User: A tryptophan on a strand, with leucine and histidine nearby, marks this site on the ribosomal silencing factor RsfS.

The target sequence is: MPAEEILEHVVTALENLKAVDLVKLDVRERCNFTDYMVFASGTSDRHLKAMADEAVKELKKHGMRPMNVEGDDTPQTEWVLVDFIDVIVHLMMPETRALYQLEKLWSAPAADPNA

The starting nanobody is: QLQLVESGGGLVQAGGSLRLSCTASGSTQLMGWFRQGPGKEREFVAYIYTPIGITYYADSVKGRFTISRDNAKNTLYLQMNSLKSEDTAVYYCAARYILDDEVYEVWGKGTRVTVSS

Computed backbone of the complex, before any changes:
Amino acid sequence: MPAEEILEHVVTALENLKAVDLVKLDVRERCNFTDYMVFASGTSDRHLKAMADEAVKELKKHGMRPMNVEGDDTPQTEWVLVDFIDVIVHLMMPETRALYQLEKLWSAPAADPNA
Amino acid sequence: QLQLVESGGGLVQAGGSLRLSCTASGSTQLMGWFRQGPGKEREFVAYIYTPIGITYYADSVKGRFTISRDNAKNTLYLQMNSLKSEDTAVYYCAARYILDDEVYEVWGKGTRVTVSS
Repeated sequence: MPAEEILEHVVTALENLKAVDLVKLDVRERCNFTDYMVFASGTSDRHLKAMADEAVKELKKHGMRPMNVEGDDTPQTEWVLVDFIDVIVHLMMPETRALYQLEKLWSAPAADPNA
Repeated sequence: QLQLVESGGGLVQAGGSLRLSCTASGSTQLMGWFRQGPGKEREFVAYIYTPIGITYYADSVKGRFTISRDNAKNTLYLQMNSLKSEDTAVYYCAARYILDDEVYEVWGKGTRVTVSS
């Protein structure tokens, strides 16, 4: 499945579950291991898990399963990563998203600090 | 400027284990390992988001390699188990971080791992 189709299905799933502040990043020129990243916030740990489950379910309808799901092994989930290889999905509580600045980390070209 | 120093590479027999270390001279948000085998392009191995410890592995190493970090020492580890000849490569530590609203990426010099059959 092309990465753009994976991205479209992920976005559809997250929008159906009322994801907050959904952002898509094309990281093909910045990242060596994936093509796109999707960032979204939820309103509770249940909402984060529901969005992850919906993305997994949506891609399963099209014959694709995640390689991995990370971050759901804590008592209070703040961050779930769903790995579809060419698309990585980051679902975070708003305060966690603001604290770690992952969108900034991947949204601009990295500089060489030694140049 | 942030510097990365790898260590722990060496010669090991197939089926064996080796632990790589990478010490960072300052704070990072993302650290990881990449490798380049003979005649091959550099490929992703694993990375870790340092504050919370979310990890991500390449399919070829999942279940055999474990990435971890000692935040107090700014040191990244790669525990490599069940090593195969295909794991022979120079292993590079890399980090990505934000400083003064700029995103930086830095690479170590690499440490060689040779897996003999």

How should I read the variants?

Expert: Every structure and every shift in binding is computed, not measured. Numbering runs sequentially along each chain, without an antibody scheme. Mutations are in the nanobody, and the residues they touch are the target's. Each variant is compared with the parent sequence, the best so far.

User: Y49 contacts target W79, H90, L102 and W106, Y104 meets A111 and P113, and E105 pairs backbones with A111. Does the Y49S, Y104M, E105N variant lose affinity?

Expert: Yes, predicted affinity is lost. S49 only grazes W79, M104 has no steady partner, and N105 loses the backbone bond. Any of these losses could contribute.

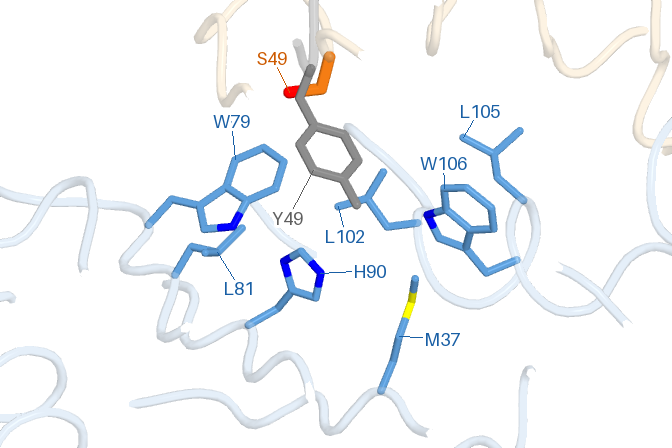
Y49S near target W79, H90 and W106, with the old side chain gray, the new orange and target residues blue. Each close-up shows one of several predicted models, with close polar atoms joined by dashes; the discussion ignores those that don't recur across predictions.

User: Q29 brushes target Y100 and L105, while I54 rests on E70, W79 and L81. What are Q29V and I54F likely to do to binding?

Expert: Likely enhance it, making this the parent sequence. V29 settles against Y100 and L105, and F54 keeps E70 and L81. Better nonpolar packing may explain it, though neither mutation is isolated.

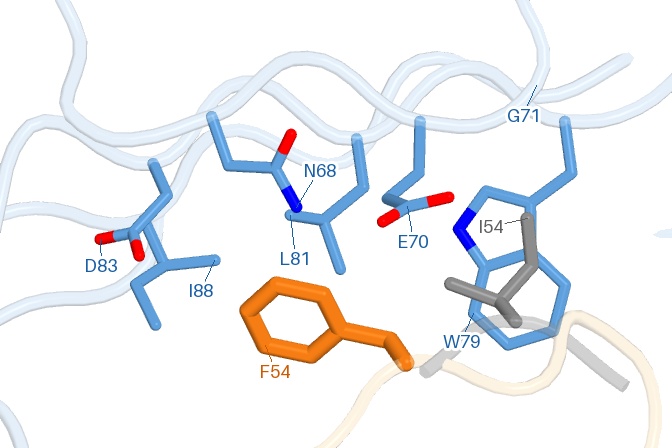
I54F beside target E70, W79 and L81.

User: I98 touches target Q101, K104 and L105, and V103 lies against K104, L105, A108 and A110. In what direction, if any, would I98E with V103I move binding?

Expert: Steeply downward, as modelled. E98 finds no steady contact, and I103 keeps only L105 and a backbone bond to A111. A carboxylate probably suits this patch's nonpolar surfaces poorly.

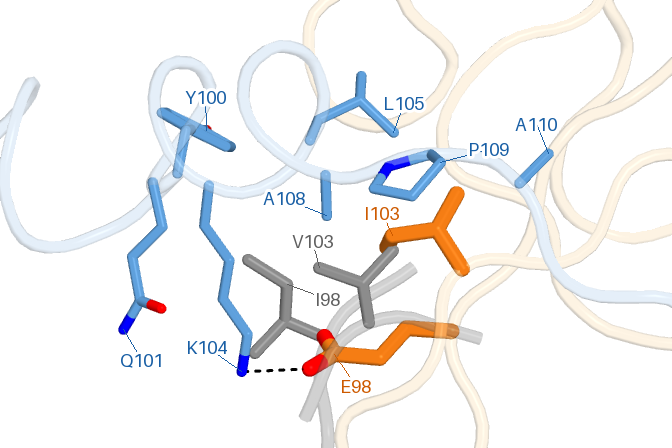
I98E and V103I near target Q101, K104 and L105.

User: I52 touches target W79, and I98 again meets Q101, K104 and L105. Does the I52M, I98Y variant lose affinity?

Expert: Yes, computed affinity falls. M52 retains W79, while Y98 hydrogen-bonds to the backbone of Y100 and Q101 but leaves L105. The new bonds may not repay that lost packing.

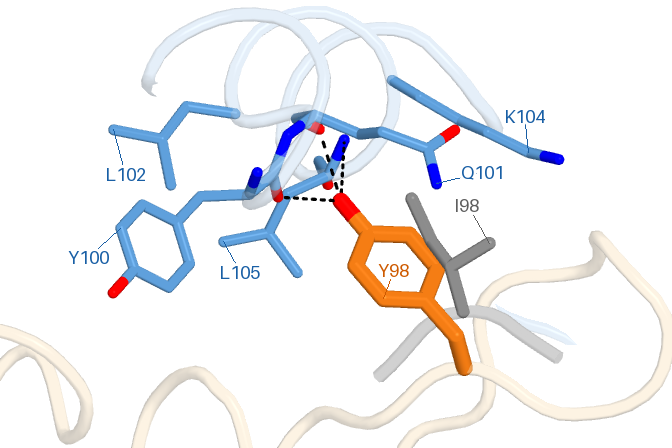
I98Y beside target Y100, Q101 and L105.

User: Y47 lies against target F33 and W106. What is Y47F likely to do alongside I98R, which replaces that same isoleucine?

Expert: Likely diminish binding greatly. F47 keeps both partners, but R98 holds only Q101. Arginine may be unwelcome beside the target's positive K104.

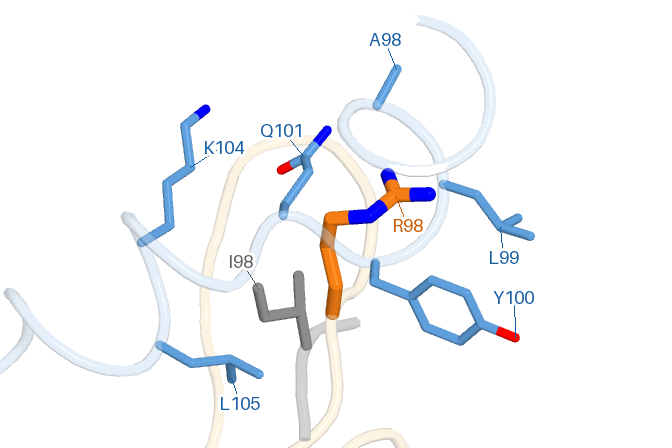
I98R near target Q101, K104 and L105.

User: F54 contacts target E70 and L81, and E105 now just skims A110. Which way, if any, would F54K with E105Y move binding?

Expert: Upward in the prediction, and both mutations carry forward. K54 keeps those contacts, adding a salt bridge to D83 and a hydrogen bond to N68. Y105 covers A110 and A111 and bonds to the P109 backbone. Lysine plausibly fits because its carbon chain covers leucine while its charged tip reaches an acid.

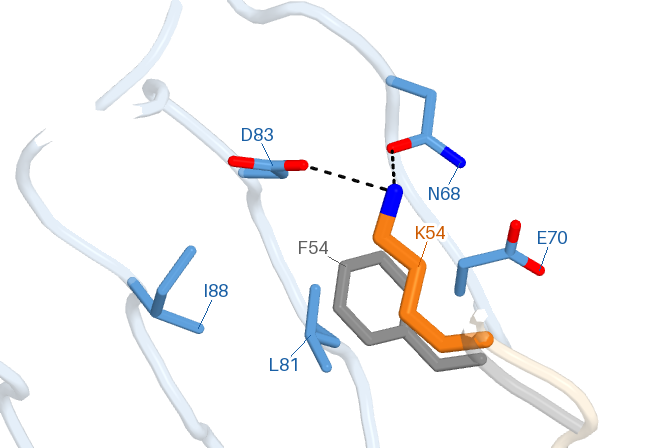
F54K among target N68, E70, L81 and D83.

User: P51 sits against target W79 and Y100, and Y105 has those loop contacts. Does the P51N, Y105F variant lose affinity?

Expert: Yes, a large loss is predicted. N51 adds a hydrogen bond to Y100, but F105 retains only A111. Losing proline's rigidity or tyrosine's hold on the loop could be responsible.

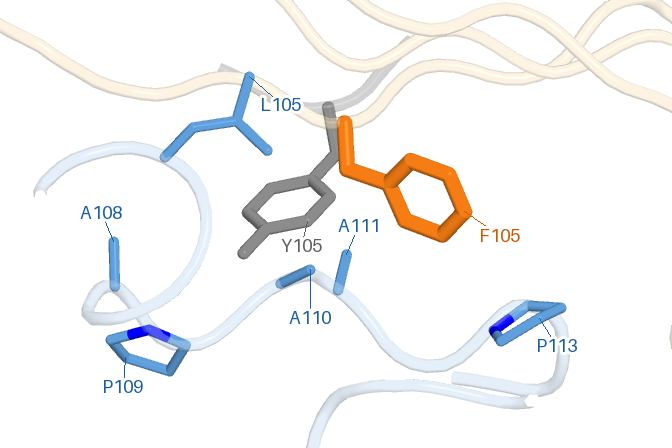
Y105F beside target P109, A110 and A111.

User: Y47 touches target F33, Y56 touches F33 and I88, and D101 forms a salt bridge with K104. What are Y47E, Y56F and D101N likely to do?

Expert: Likely enhance binding greatly, giving a new parent sequence. E47 keeps F33 and hydrogen-bonds to N32, F56 keeps both partners, and N101 retains a backbone bond to K104 without the salt bridge. Binder Y49 also gains a hydrogen bond to H90. The added bonds may help, but no single mutation can be credited.

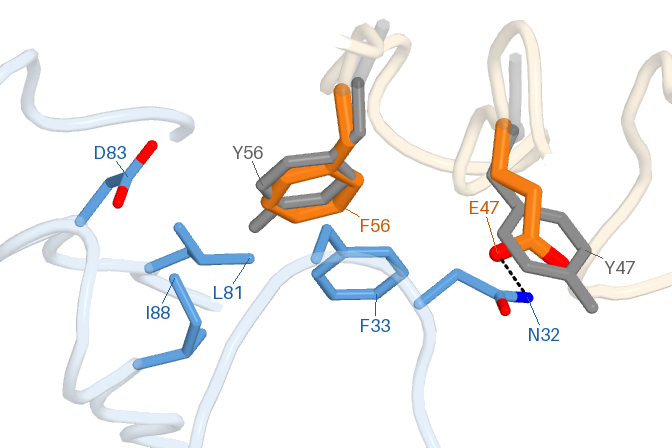
Y47E and Y56F near target N32, F33 and I88.

User: Y49 now nestles among target W79, L81, H90 and L102, hydrogen-bonding to H90 and W106. I52 touches E70, W79 and L81. In what direction, if any, would Y49W with I52K move binding?

Expert: Sharply downward, by prediction. W49 shifts toward F33 and M37 and makes neither hydrogen bond, while K52 keeps its partners and bonds to the W79 backbone. The larger ring probably fits the pocket poorly.

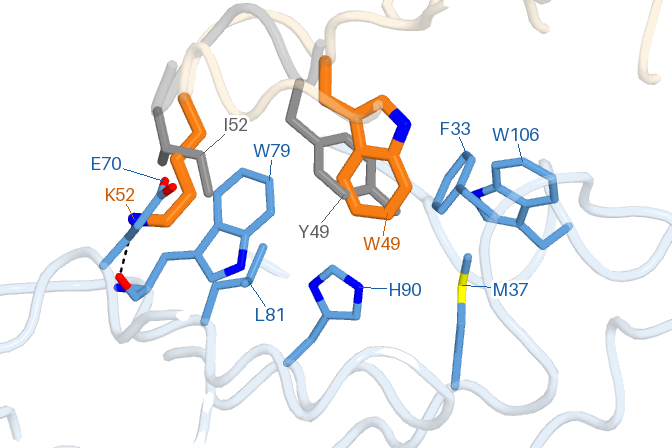
Y49W and I52K among target F33, W79 and H90.

User: F56 leans on target F33 and I88, and I52 has its three partners. Does the I52P, F56Y variant lose affinity?

Expert: Yes, modelled affinity drops heavily. Y56 keeps its contacts, but P52 reaches only W79, and binder Y49 loses W79, L102 and its H90 bond. Proline may distort the loop that positions Y49.

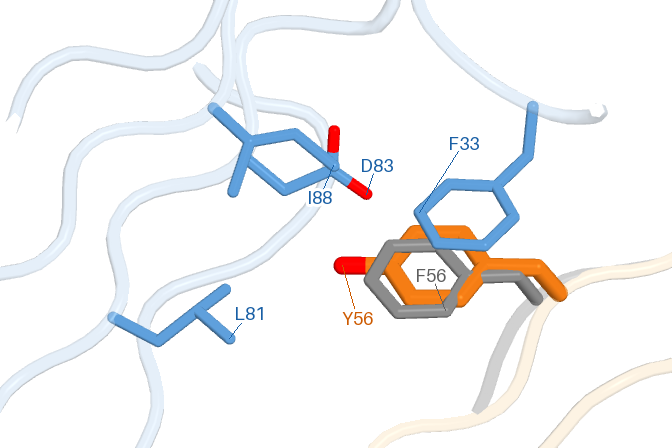
F56Y beside target F33 and I88.

User: Y49 fills its pocket, I52 lies alongside, and K54 bonds to target N68 and D83. What are Y49Q, I52L and K54R likely to do?

Expert: Likely diminish binding severely. Q49 hardly reaches H90 and W106, L52 keeps only W79, and R54 preserves the salt bridge but loses N68. An underfilled pocket is a plausible cause.

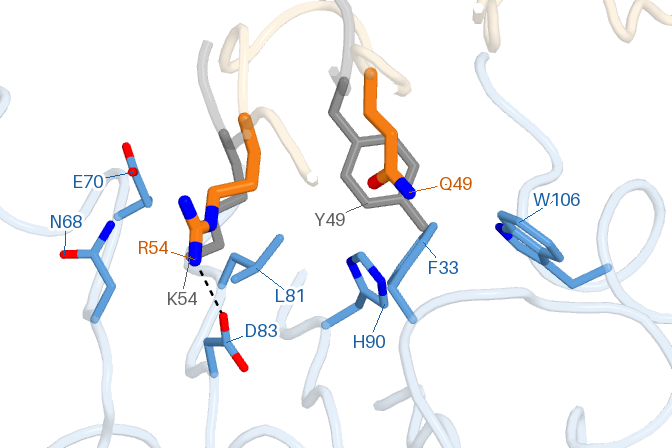
Y49Q and K54R near target N68, D83 and H90.

User: R96 bonds to the target's R30 backbone and touches L105 and W106, while V103 meets K104, L105 and A108. Which way, if any, would R96Y with V103Y move binding?

Expert: Neither way; predicted binding stays about level, and the parent sequence stands. Y96 keeps only L105, while Y103 gains Q101 and a bond to the Y100 backbone. Gains and losses may cancel.

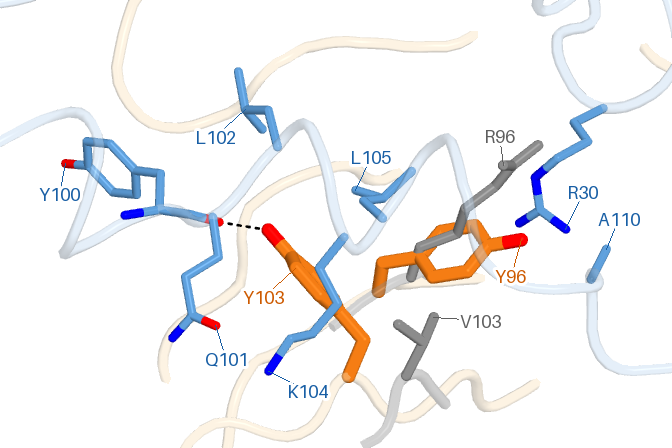
R96Y and V103Y near target R30, Y100 and L105.

User: With Y49 bonded to target H90 and W106, and P51 against W79 and Y100, does the Y49N, P51A variant lose affinity?

Expert: Yes, a loss is expected. A51 keeps both contacts, but N49 merely brushes W79 and L102. Asparagine seems too short to replace the ring.

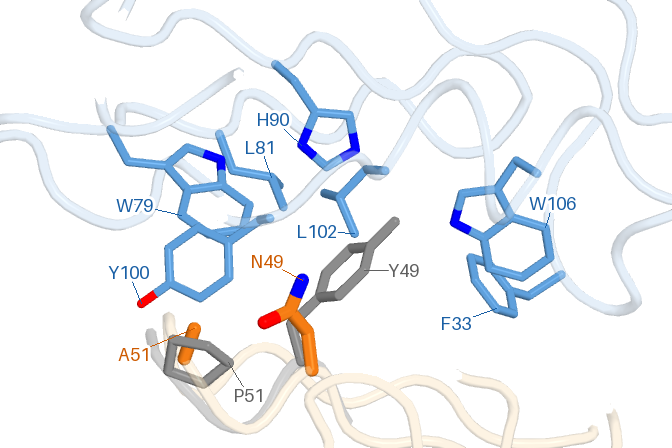
Y49N and P51A near target W79, Y100 and L102.

User: Y49 and I52 share target W79 and L81, and F56 covers F33 and I88. What are Y49F, I52V and F56H likely to do?

Expert: Likely diminish binding substantially. F49 touches F33, L81 and W106 without hydrogen bonds, V52 keeps only W79, and H56 loses I88. Tyrosine's hydroxyl may matter, although packing is lost at the other positions too.

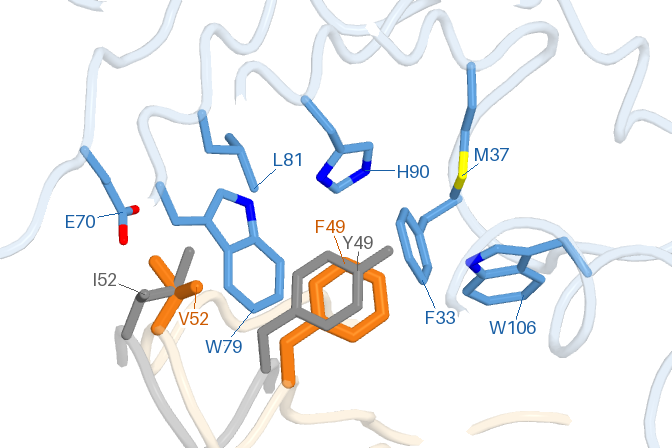
Y49F and I52V among target W79, H90 and W106.

User: I52 contacts target E70, W79 and L81, N101 meets K104, and Y105 covers A110 and A111. In what direction, if any, would I52F, N101E and Y105M move binding?

Expert: Far downward, as computed. F52 adds G71, E101 gains a K104 salt bridge and a Q101 hydrogen bond, and M105 trades packing for a backbone bond to A111. These contacts don't readily explain the drop, though binder Y49 also loses W79.

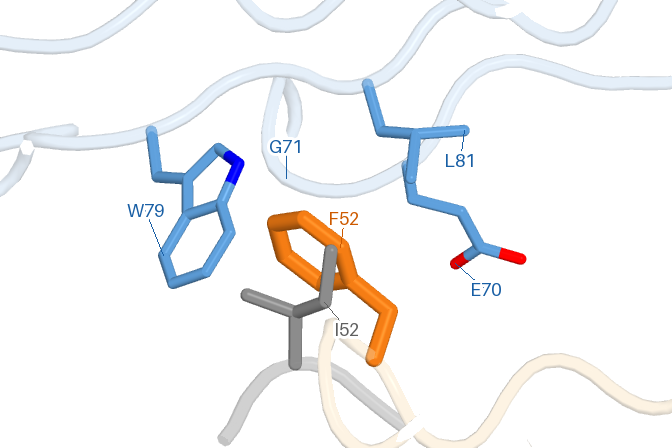
I52F beside target E70, G71, W79 and L81.

User: Y49 again occupies the pocket by target H90, and F56 rests on F33 and I88. Does the Y49L, F56K variant lose affinity?

Expert: Yes, much predicted affinity is lost. L49 touches only W79 and W106, and K56 exchanges I88 for N32. Removing both rings probably leaves the nonpolar surface poorly covered.

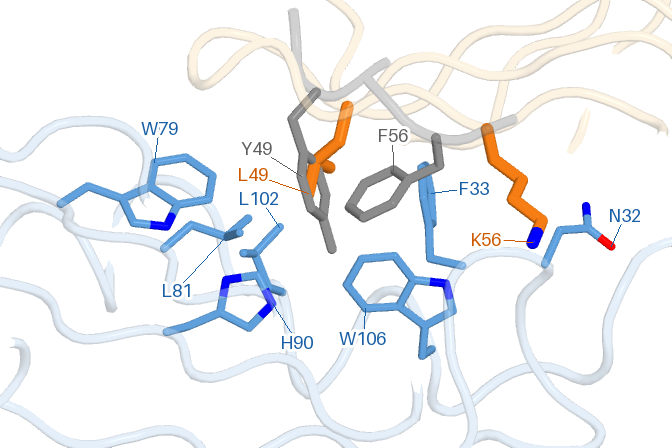
Y49L and F56K near target N32, F33, W79 and W106.

User: Which design ranks best overall?

Expert: The one carrying Q29V, Y47E, I54K, Y56F, D101N and E105Y. It is predicted to bind far better than the start, with a confidently modelled interface.

Its sequence is: QLQLVESGGGLVQAGGSLRLSCTASGSTVLMGWFRQGPGKEREFVAEIYTPIGKTFYADSVKGRFTISRDNAKNTLYLQMNSLKSEDTAVYYCAARYILDNEVYYVWGKGTRVTVSS

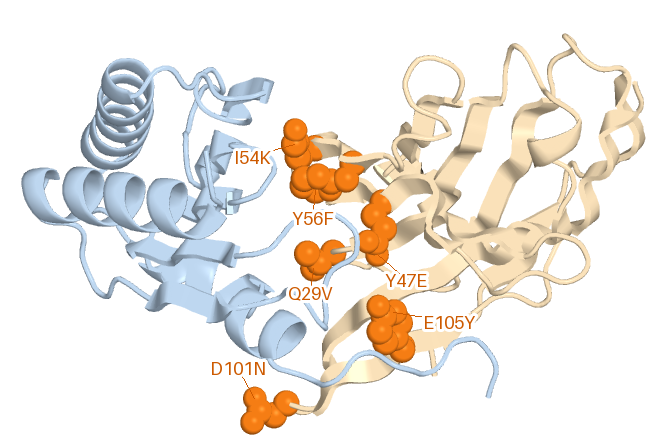
The whole final complex, target pale blue and binder pale orange, with side chains that differ from the start as orange spheres.

User: What does this target want from a binder?

Expert: The predictions favor a nonpolar core with well-placed polar groups, though mutations always come in combination, so individual roles are inferred. Binder Y49 is central, offering a ring to target W79, L81 and L102 and hydrogen bonds to H90 and W106, with P51 and I52 packing beside it. Binder F56 covers target F33 and I88, while aliphatic I98 suits the helix at K104 and L105.

Around that core, they favor K54 reaching target D83, E47 bonding to N32, V29 against Y100, and Y105 on A110 and A111. Position 101 needs no salt bridge, and 96 and 103 tolerate a paired change to tyrosine. They disfavor replacing binder Y49, P51 or I52, or putting a charge or a bulky ring at 98.